Biochemist: How does a small helical protein grip a surface where exposed leucines, which favor burial, sit among charged side chains and backbone groups that need polar partners? That is the problem on this archaeal VapC9 PIN-like domain-containing protein.

The target sequence is: MDLIIDACGWTAAVDASVNLDHALLPLVGRPTWLVPEGVREELSAIDLQRRGLLLALLDQRATVVEAPEAGLHPDDHIVDLAVQRRAATLTVDRGLKGRLIQAGCPVIEVVDGHRLRRIDP

The starting 65-residue minibinder is: SISKEEFERELKEEIKRTGGDLAEAIIRVVERRGISFEEAAELLPEFAEEIRDAKERLERRRRAQ

The predicted pose of the binder on its target:
Amino acid sequence: MDLIIDACGWTAAVDASVNLDHALLPLVGRPTWLVPEGVREELSAIDLQRRGLLLALLDQRATVVEAPEAGLHPDDHIVDLAVQRRAATLTVDRGLKGRLIQAGCPVIEVVDGHRLRRIDP
Amino acid sequence: SISKEEFERELKEEIKRTGGDLAEAIIRVVERRGISFEEAAELLPEFAEEIRDAKERLERRRRAQ
Repeated sequence: MDLIIDACGWTAAVDASVNLDHALLPLVGRPTWLVPEGVREELSAIDLQRRGLLLALLDQRATVVEAPEAGLHPDDHIVDLAVQRRAATLTVDRGLKGRLIQAGCPVIEVVDGHRLRRIDP
Repeated sequence: SISKEEFERELKEEIKRTGGDLAEAIIRVVERRGISFEEAAELLPEFAEEIRDAKERLERRRRAQ
């Protein structure tokens, strides 16, 4: 199953020191990680305090997906991509979560400040 | 011993060499440099859980011999 990475979901997992390889395995198996290009740009700006170590991991694991048009909001890109790929999405944004569930797509979220949970539509 | 900057640089390279297997990357650097996992966690406290997982993976590997 593919996994889409949202910037807030990545940030929450990093801040909680979640071991993503361990935590994702029971939820989505060994996913192909998809990162919308707008999210990748956001993450570059955010991850300087980690000295790029977790971003280096992301860059080895993920495929950056080009936006279908300039100026497309990252949330809109995420929902479109999730439907197209039948992918799960890592996010903690309640609005985006509601949109994804309404669209029939699973959500992976950081809970209790240290673990992941899967929510199915 | 190894500085924080040297550990980070080597770990980034090993992350590339392992294709994103962070636990294996940590094991390789820790063993190559002859430091303990506890020293590694002191150098990168923000990754203490990942370093602990790497230690557990190595211990499981050694018990399976």

Structural biologist: All the structures and binding outcomes here are computational estimates, and none has been measured. Each round changes the best design so far, the incumbent, and is compared with it.

Biochemist: Round one is K12F+E46D. Binder K12, in helix 1, hydrogen-bonds to the target's R51 backbone and rests on its L53; loop residue E46 has a backbone hydrogen bond with target S17.

Structural biologist: Computed binding goes down, with no reliable placement of the binder. Phenylalanine cannot replace lysine's side-chain hydrogen bond, though either change could be responsible.

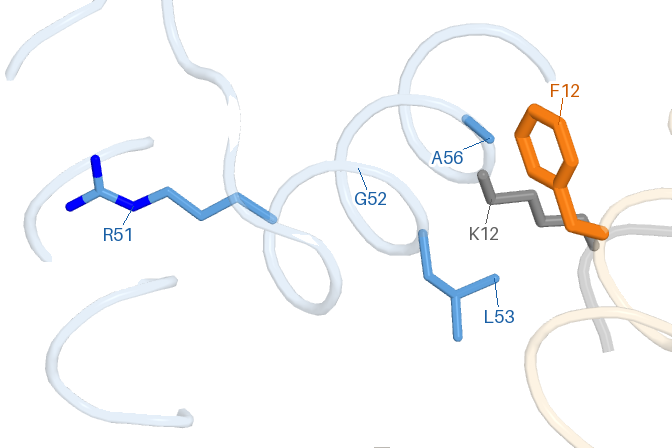
K12F beside target R51, G52, L53 and A56, with the old side chain gray, the new one orange and target residues blue. In every panel, a dashed line is a polar contact in that particular model; the text follows the consensus of the predictions, so the two can differ.

Biochemist: What about D53F? This helix 4 aspartate hydrogen-bonds to target N19.

Structural biologist: It is predicted to be deleterious, and the binding mode becomes uncertain. Presumably a large ring is a poor substitute for a small hydrogen-bond acceptor.

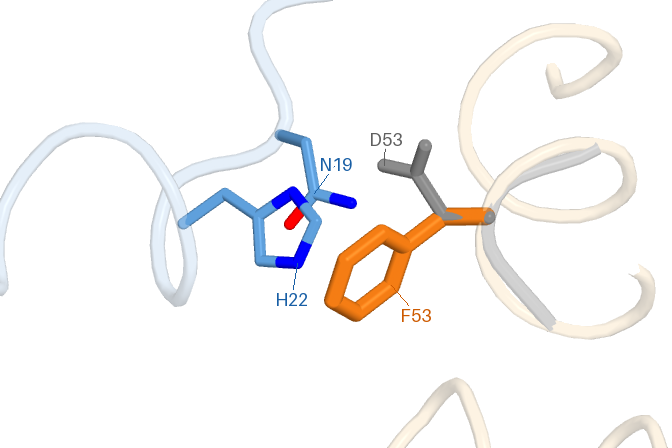
D53F, overlaid on the earlier pose, near target N19 and H22.

Biochemist: Next is E49M, also in helix 4, where the glutamate only grazes target N19.

Structural biologist: The variant scores below the incumbent and finds no dependable orientation. So faint a contact does not explain that.

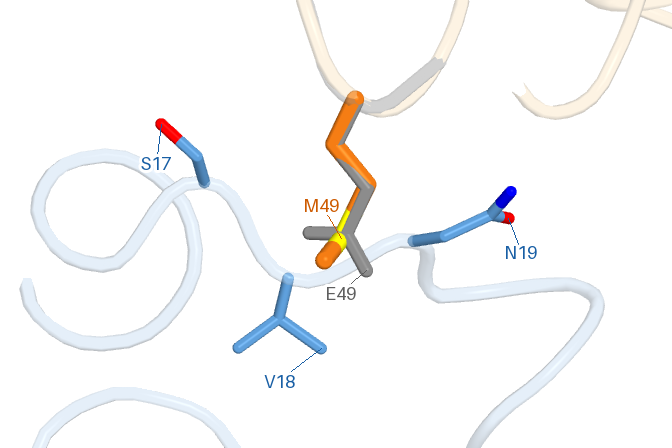
E49M, overlaid on the earlier pose, near target S17, V18 and N19.

Biochemist: And L44Y? That loop leucine just brushes target L53.

Structural biologist: Predicted affinity is lower, again without a trustworthy pose. Tyrosine may be too bulky for this part of the binder.

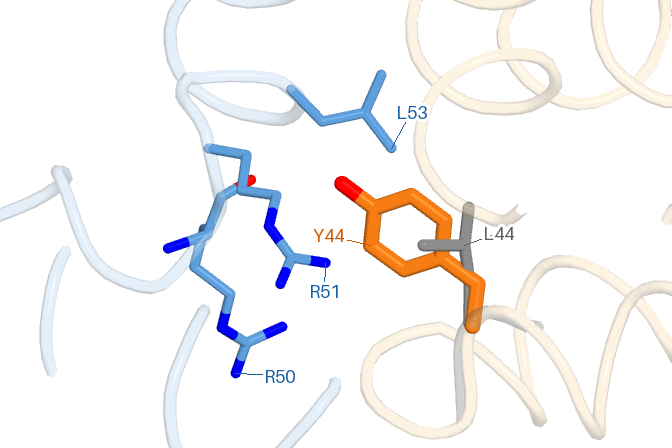
L44Y, overlaid on the earlier pose, near target R50, R51 and L53.

Biochemist: E49G removes the side chain that skims target N19.

Structural biologist: The modelled interface deteriorates and the placement is unclear. Glycine can loosen a helix, but methionine also loses here, so the cause remains open.

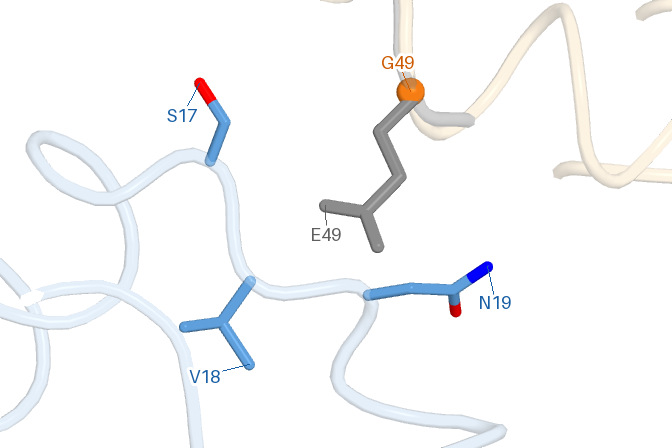
E49G, overlaid on the earlier pose, near target S17, V18 and N19.

Biochemist: Round six is E8Q+L11I+E50Q. In helix 1, E8 forms a salt bridge with target R51 and L11 lies against target L53; E50, in helix 4, hardly reaches target V18 and N19.

Structural biologist: Computed binding falls, and no convincing complex emerges. Neutralizing the arginine's partner is a plausible cost, but three changes share the result.

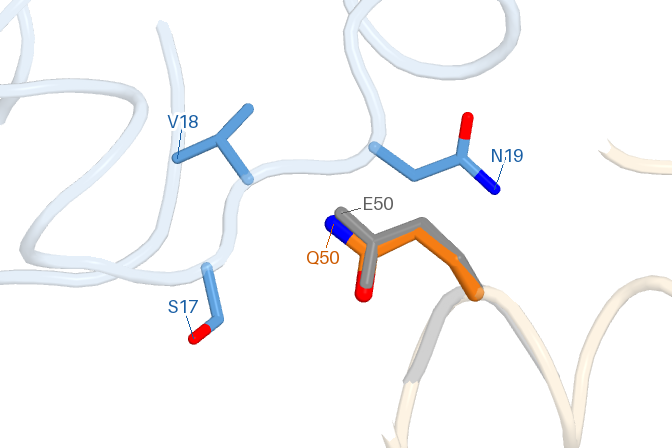
E50Q, overlaid on the earlier pose, near target S17, V18 and N19.

Biochemist: What does E50N do alone, at that same light contact with target V18 and N19?

Structural biologist: It is predicted to be beneficial and becomes the incumbent. N50 hydrogen-bonds to the target's V14 backbone, although binder I15 leaves target L53. A short amide can donate to a backbone carbonyl, which a charged glutamate cannot, and that probably helps.

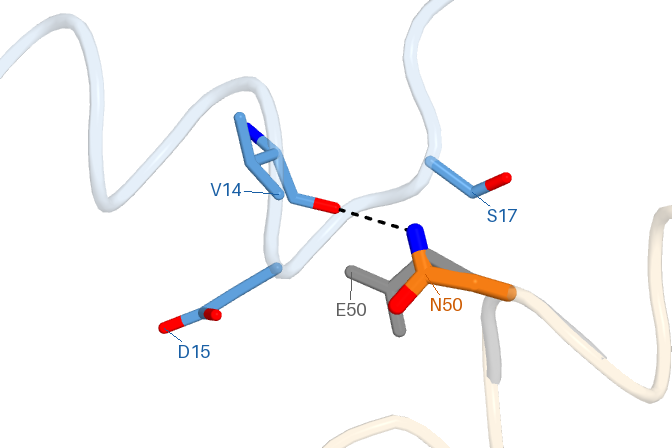
E50N near target V14, D15 and S17, with the old binder overlaid on the new pose.

Biochemist: Then comes L11M+E46N. L11 touches target L53, while E46 now sits loosely beside target Q49, R50 and R51.

Structural biologist: The pair scores below the incumbent. M11 keeps its contact and N46 bonds to the target's R50 backbone, but binder K12 loses its hydrogen bond and F47 slips off target R50. The new contacts apparently fail to repay those losses.

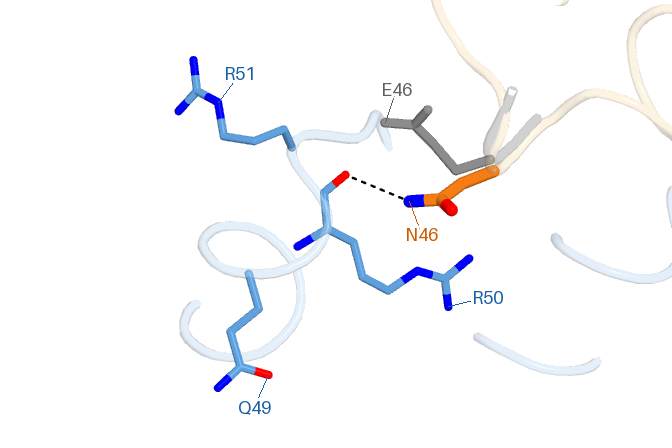
E46N near target Q49, R50 and R51.

Biochemist: How about L22V? This helix 2 leucine nestles against target L57.

Structural biologist: Predicted affinity drops. The binder shifts, leaving V22 only fleeting contact with target V14 and S17 and breaking the salt bridge between binder E8 and target R51. Valine may be too short to hold the original arrangement.

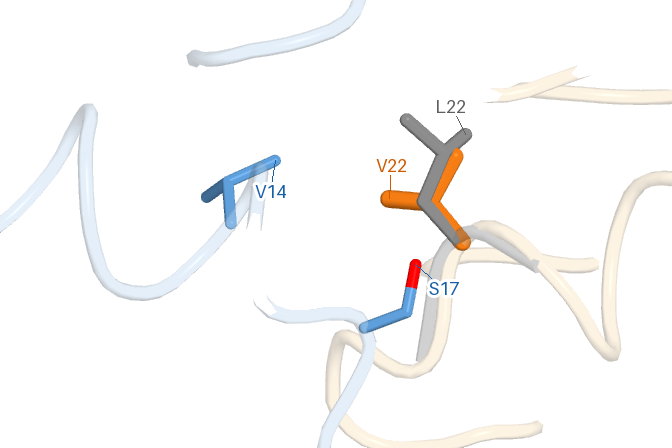
L22V near target V14 and S17, with the old binder overlaid on the new pose.

Biochemist: Round ten is K12I. The lysine bonds to the target's R51 backbone and lies across its G52 and L53.

Structural biologist: Computed binding goes down. I12 covers target G52, L53 and A56, but the hydrogen bond disappears, the binder moves, and E8 loses its salt bridge. I infer that nonpolar contact cannot replace the amine's positioning role.

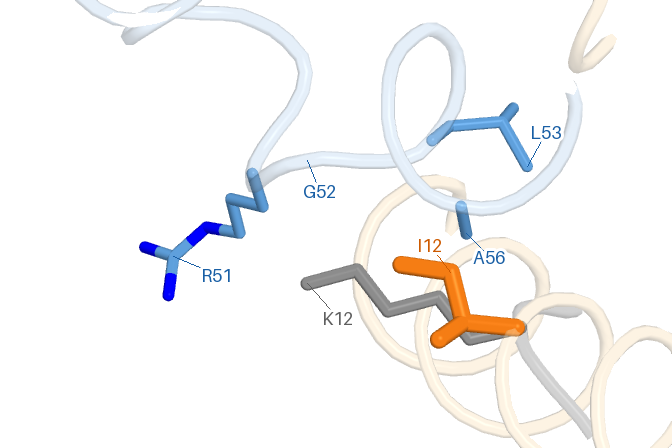
K12I near target R51, G52, L53 and A56.

Biochemist: Consider I15N+G19P. Binder I15, in helix 1, meets target A56 and L57, and the backbone of loop residue G19 hydrogen-bonds to target R61.

Structural biologist: The modelled interface deteriorates sharply, with no credible pose. Asparagine brings polarity to a greasy patch and proline restricts the turn; either might be enough.

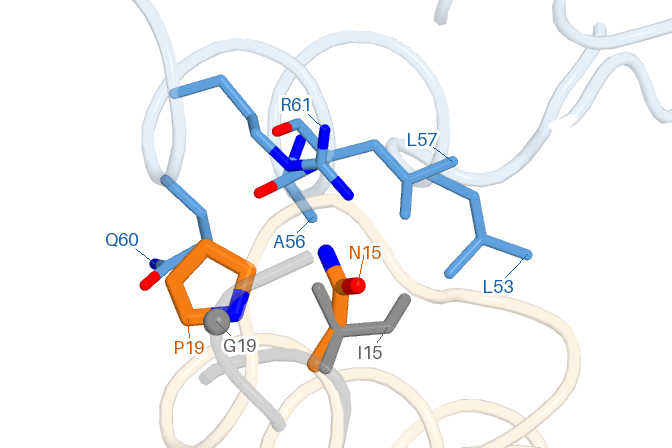
I15N and G19P, overlaid on the earlier pose, near target L53, A56, L57, Q60 and R61.

Biochemist: And E46N+F47E? E46 skirts target Q49 to R51, and its loop neighbor F47 leans on target R50 and L53.

Structural biologist: This scores far below the incumbent, and the docking is unresolved. Replacing a ring with a charge beside a leucine is the likelier cause, though it is not isolated.

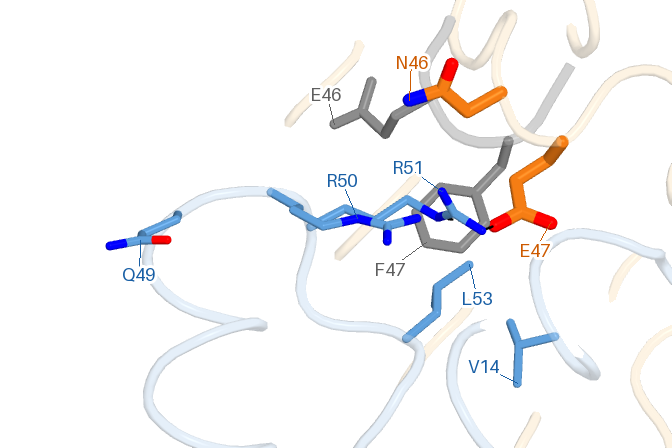
F47E and E46N near target V14, Q49, R50, R51 and L53.

Biochemist: Next is I2M+F47Y. I2, near the binder's N-terminus, has no lasting target contact; F47 again starts against target R50 and L53.

Structural biologist: Predicted affinity is much higher, and both changes are carried forward. Y47 retains those contacts and adds a hydrogen bond to the target's R50 backbone, while binder L11 leaves target L53. M2 stays clear of the target, so the hydroxyl is the probable contributor.

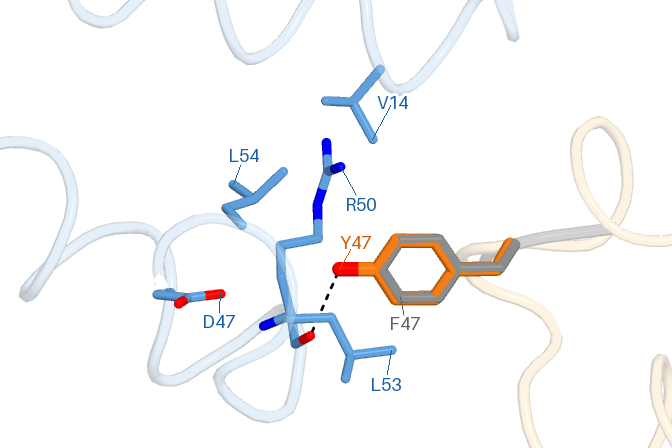
F47Y near target V14, D47, R50, L53 and L54.

Biochemist: What of T18V, at the end of helix 1, where threonine makes no consistent target contact?

Structural biologist: It is predicted to be deleterious. Valine makes none either, so the contacts offer no explanation.

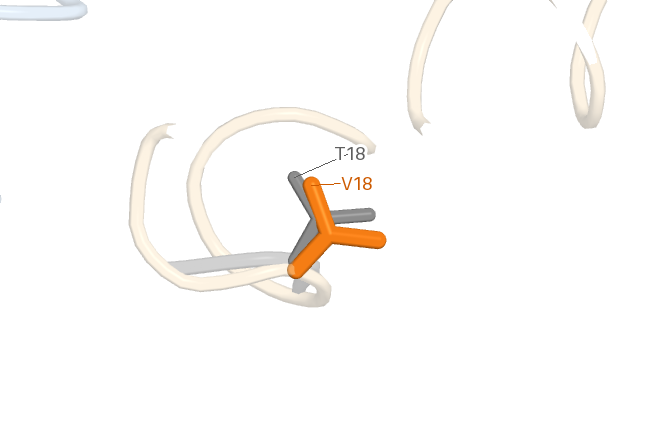
T18V, with no target residue close enough to be drawn.

Biochemist: Round fifteen is L22R+Y47W+N50Q. L22 touches target L57, Y47 lies on target R50 and L53 and bonds to the R50 backbone, and N50 bonds to the target's V14 backbone.

Structural biologist: Computed binding plunges, and the binder has no well-defined position. A charge replaces a nonpolar contact and two hydrogen-bond donors change shape, so their effects cannot be separated.

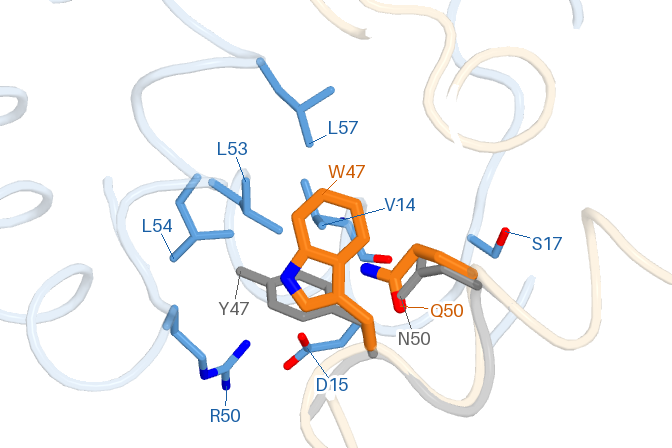
Y47W and N50Q, overlaid on the earlier pose, near target V14, S17, R50 and L53.

Biochemist: Now T18V+A23L+E49G. Neither T18 nor helix 2's A23 steadily contacts the target, and E49 merely brushes target D15 and S17.

Structural biologist: The modelled interface improves, making this the incumbent. L23 settles against target S17, while V18 and G49 make no steady contact. Binder E46 gains contact with target R51, and I15 loses target A56. Since T18V and E49G each lose alone, leucine's reach is an attractive explanation, but A23L is never isolated and the background has changed.

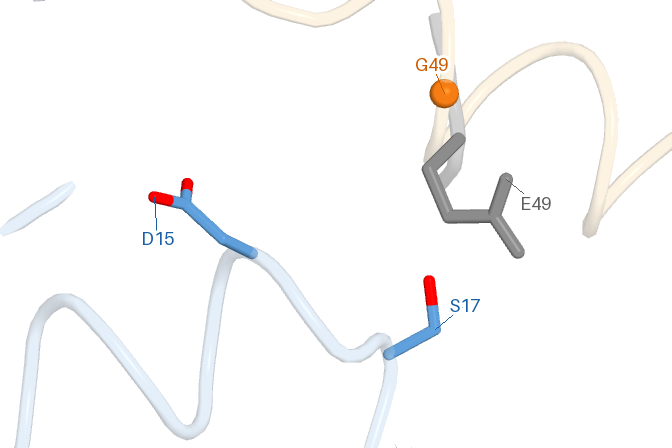
E49G near target D15 and S17.

Biochemist: Y47F takes the hydroxyl off the ring that covers target R50 and L53 and bonds to the R50 backbone. What happens?

Structural biologist: Predicted affinity is lower. F47 still touches both residues, but the hydrogen bond is gone, and binder K4 and E8 no longer lie against target R51. This single change supports a real role for the hydroxyl in the model.

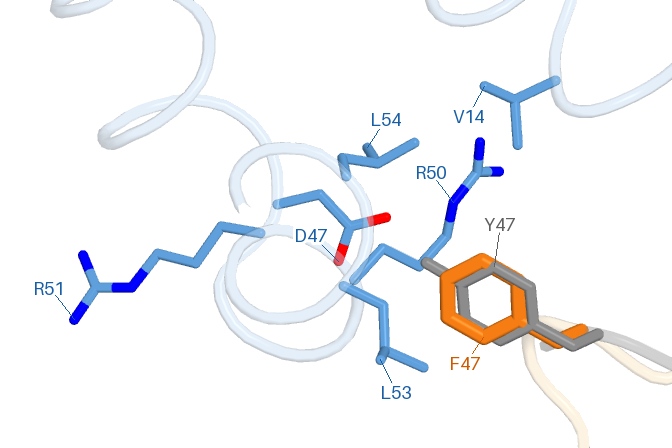
Y47F near target V14, D47, R50, R51, L53 and L54.

Biochemist: And L44G? The loop leucine makes only glancing contact with target R51 and L53.

Structural biologist: Computed binding goes down steeply. G44 has no steady target contact, binder K12 leaves target L53, and Y47 no longer rests on target R50. With tyrosine also unfavorable here, leucine's size may be what supports the surrounding interface residues.

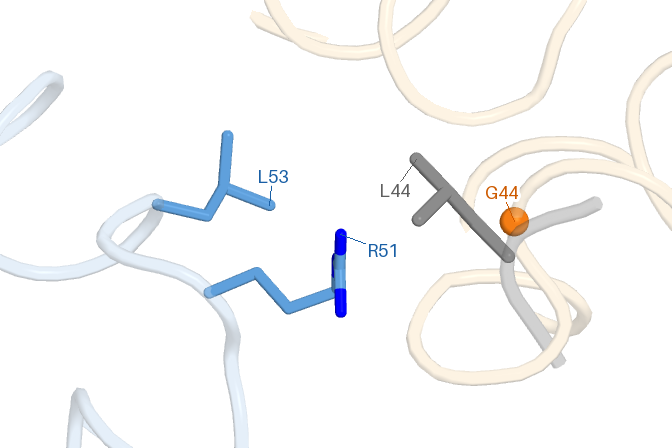
L44G near target R51 and L53.

Biochemist: Then there is E8D+K12G+K16N, all in helix 1. E8 pairs with target R51, K12 bonds to that arginine's backbone and covers target G52 and L53, and K16 touches target Q60.

Structural biologist: It scores far below the incumbent, with no reliable binding mode. Shortening all three side chains probably strips this face of its reach, and glycine may weaken the helix.

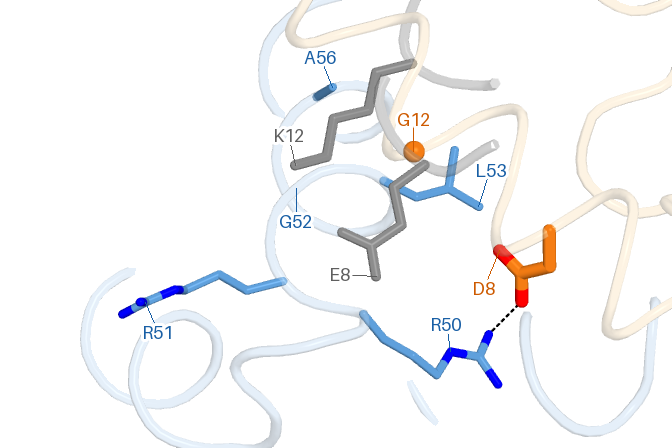
K12G and E8D near target R50, R51, G52, L53 and A56.

Biochemist: Which design comes out best overall?

Structural biologist: The one from round sixteen, carrying I2M+T18V+A23L+F47Y+E49G+E50N. It scores far above the start, with a confidently predicted interface.

Its sequence is: SMSKEEFERELKEEIKRVGGDLLEAIIRVVERRGISFEEAAELLPEYAGNIRDAKERLERRRRAQ

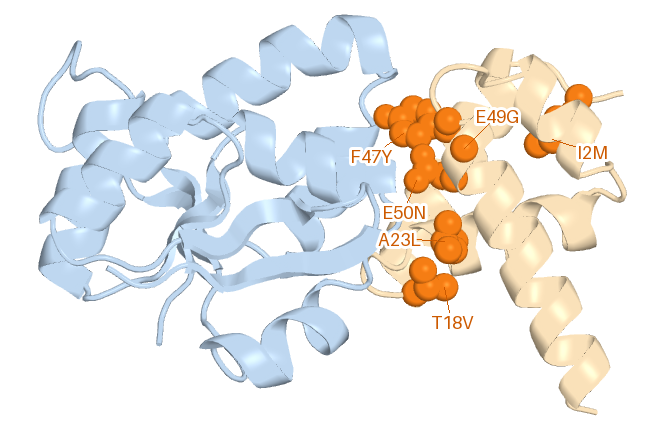
The final complex, with the target pale blue, the binder pale orange and side chains that differ from the start as orange spheres.

Biochemist: So what does this target want from a binder?

Structural biologist: The predictions favor nonpolar contact held in place by hydrogen bonds to the target's backbone. Binder Y47 and K12 do both jobs, covering target L53 while bonding to the backbones of target R50 and R51, respectively. A short amide at binder position 50 reaches the target's V14 backbone and S17. Binder I15 and L22 supply aliphatic contact with target L57, E8 offers target R51 a negative charge, and K16 lies against target Q60. Beside target S17, binder L23 provides bulk and D53 a hydrogen bond.

The models argue against removing the donors at binder positions 12 and 47, shortening L22, making D53 aromatic, or greatly resizing L44, despite its slight contact. Polar or charged replacements for I15, L22 or the ring at 47 also look unfavorable, though that evidence comes only from combined changes.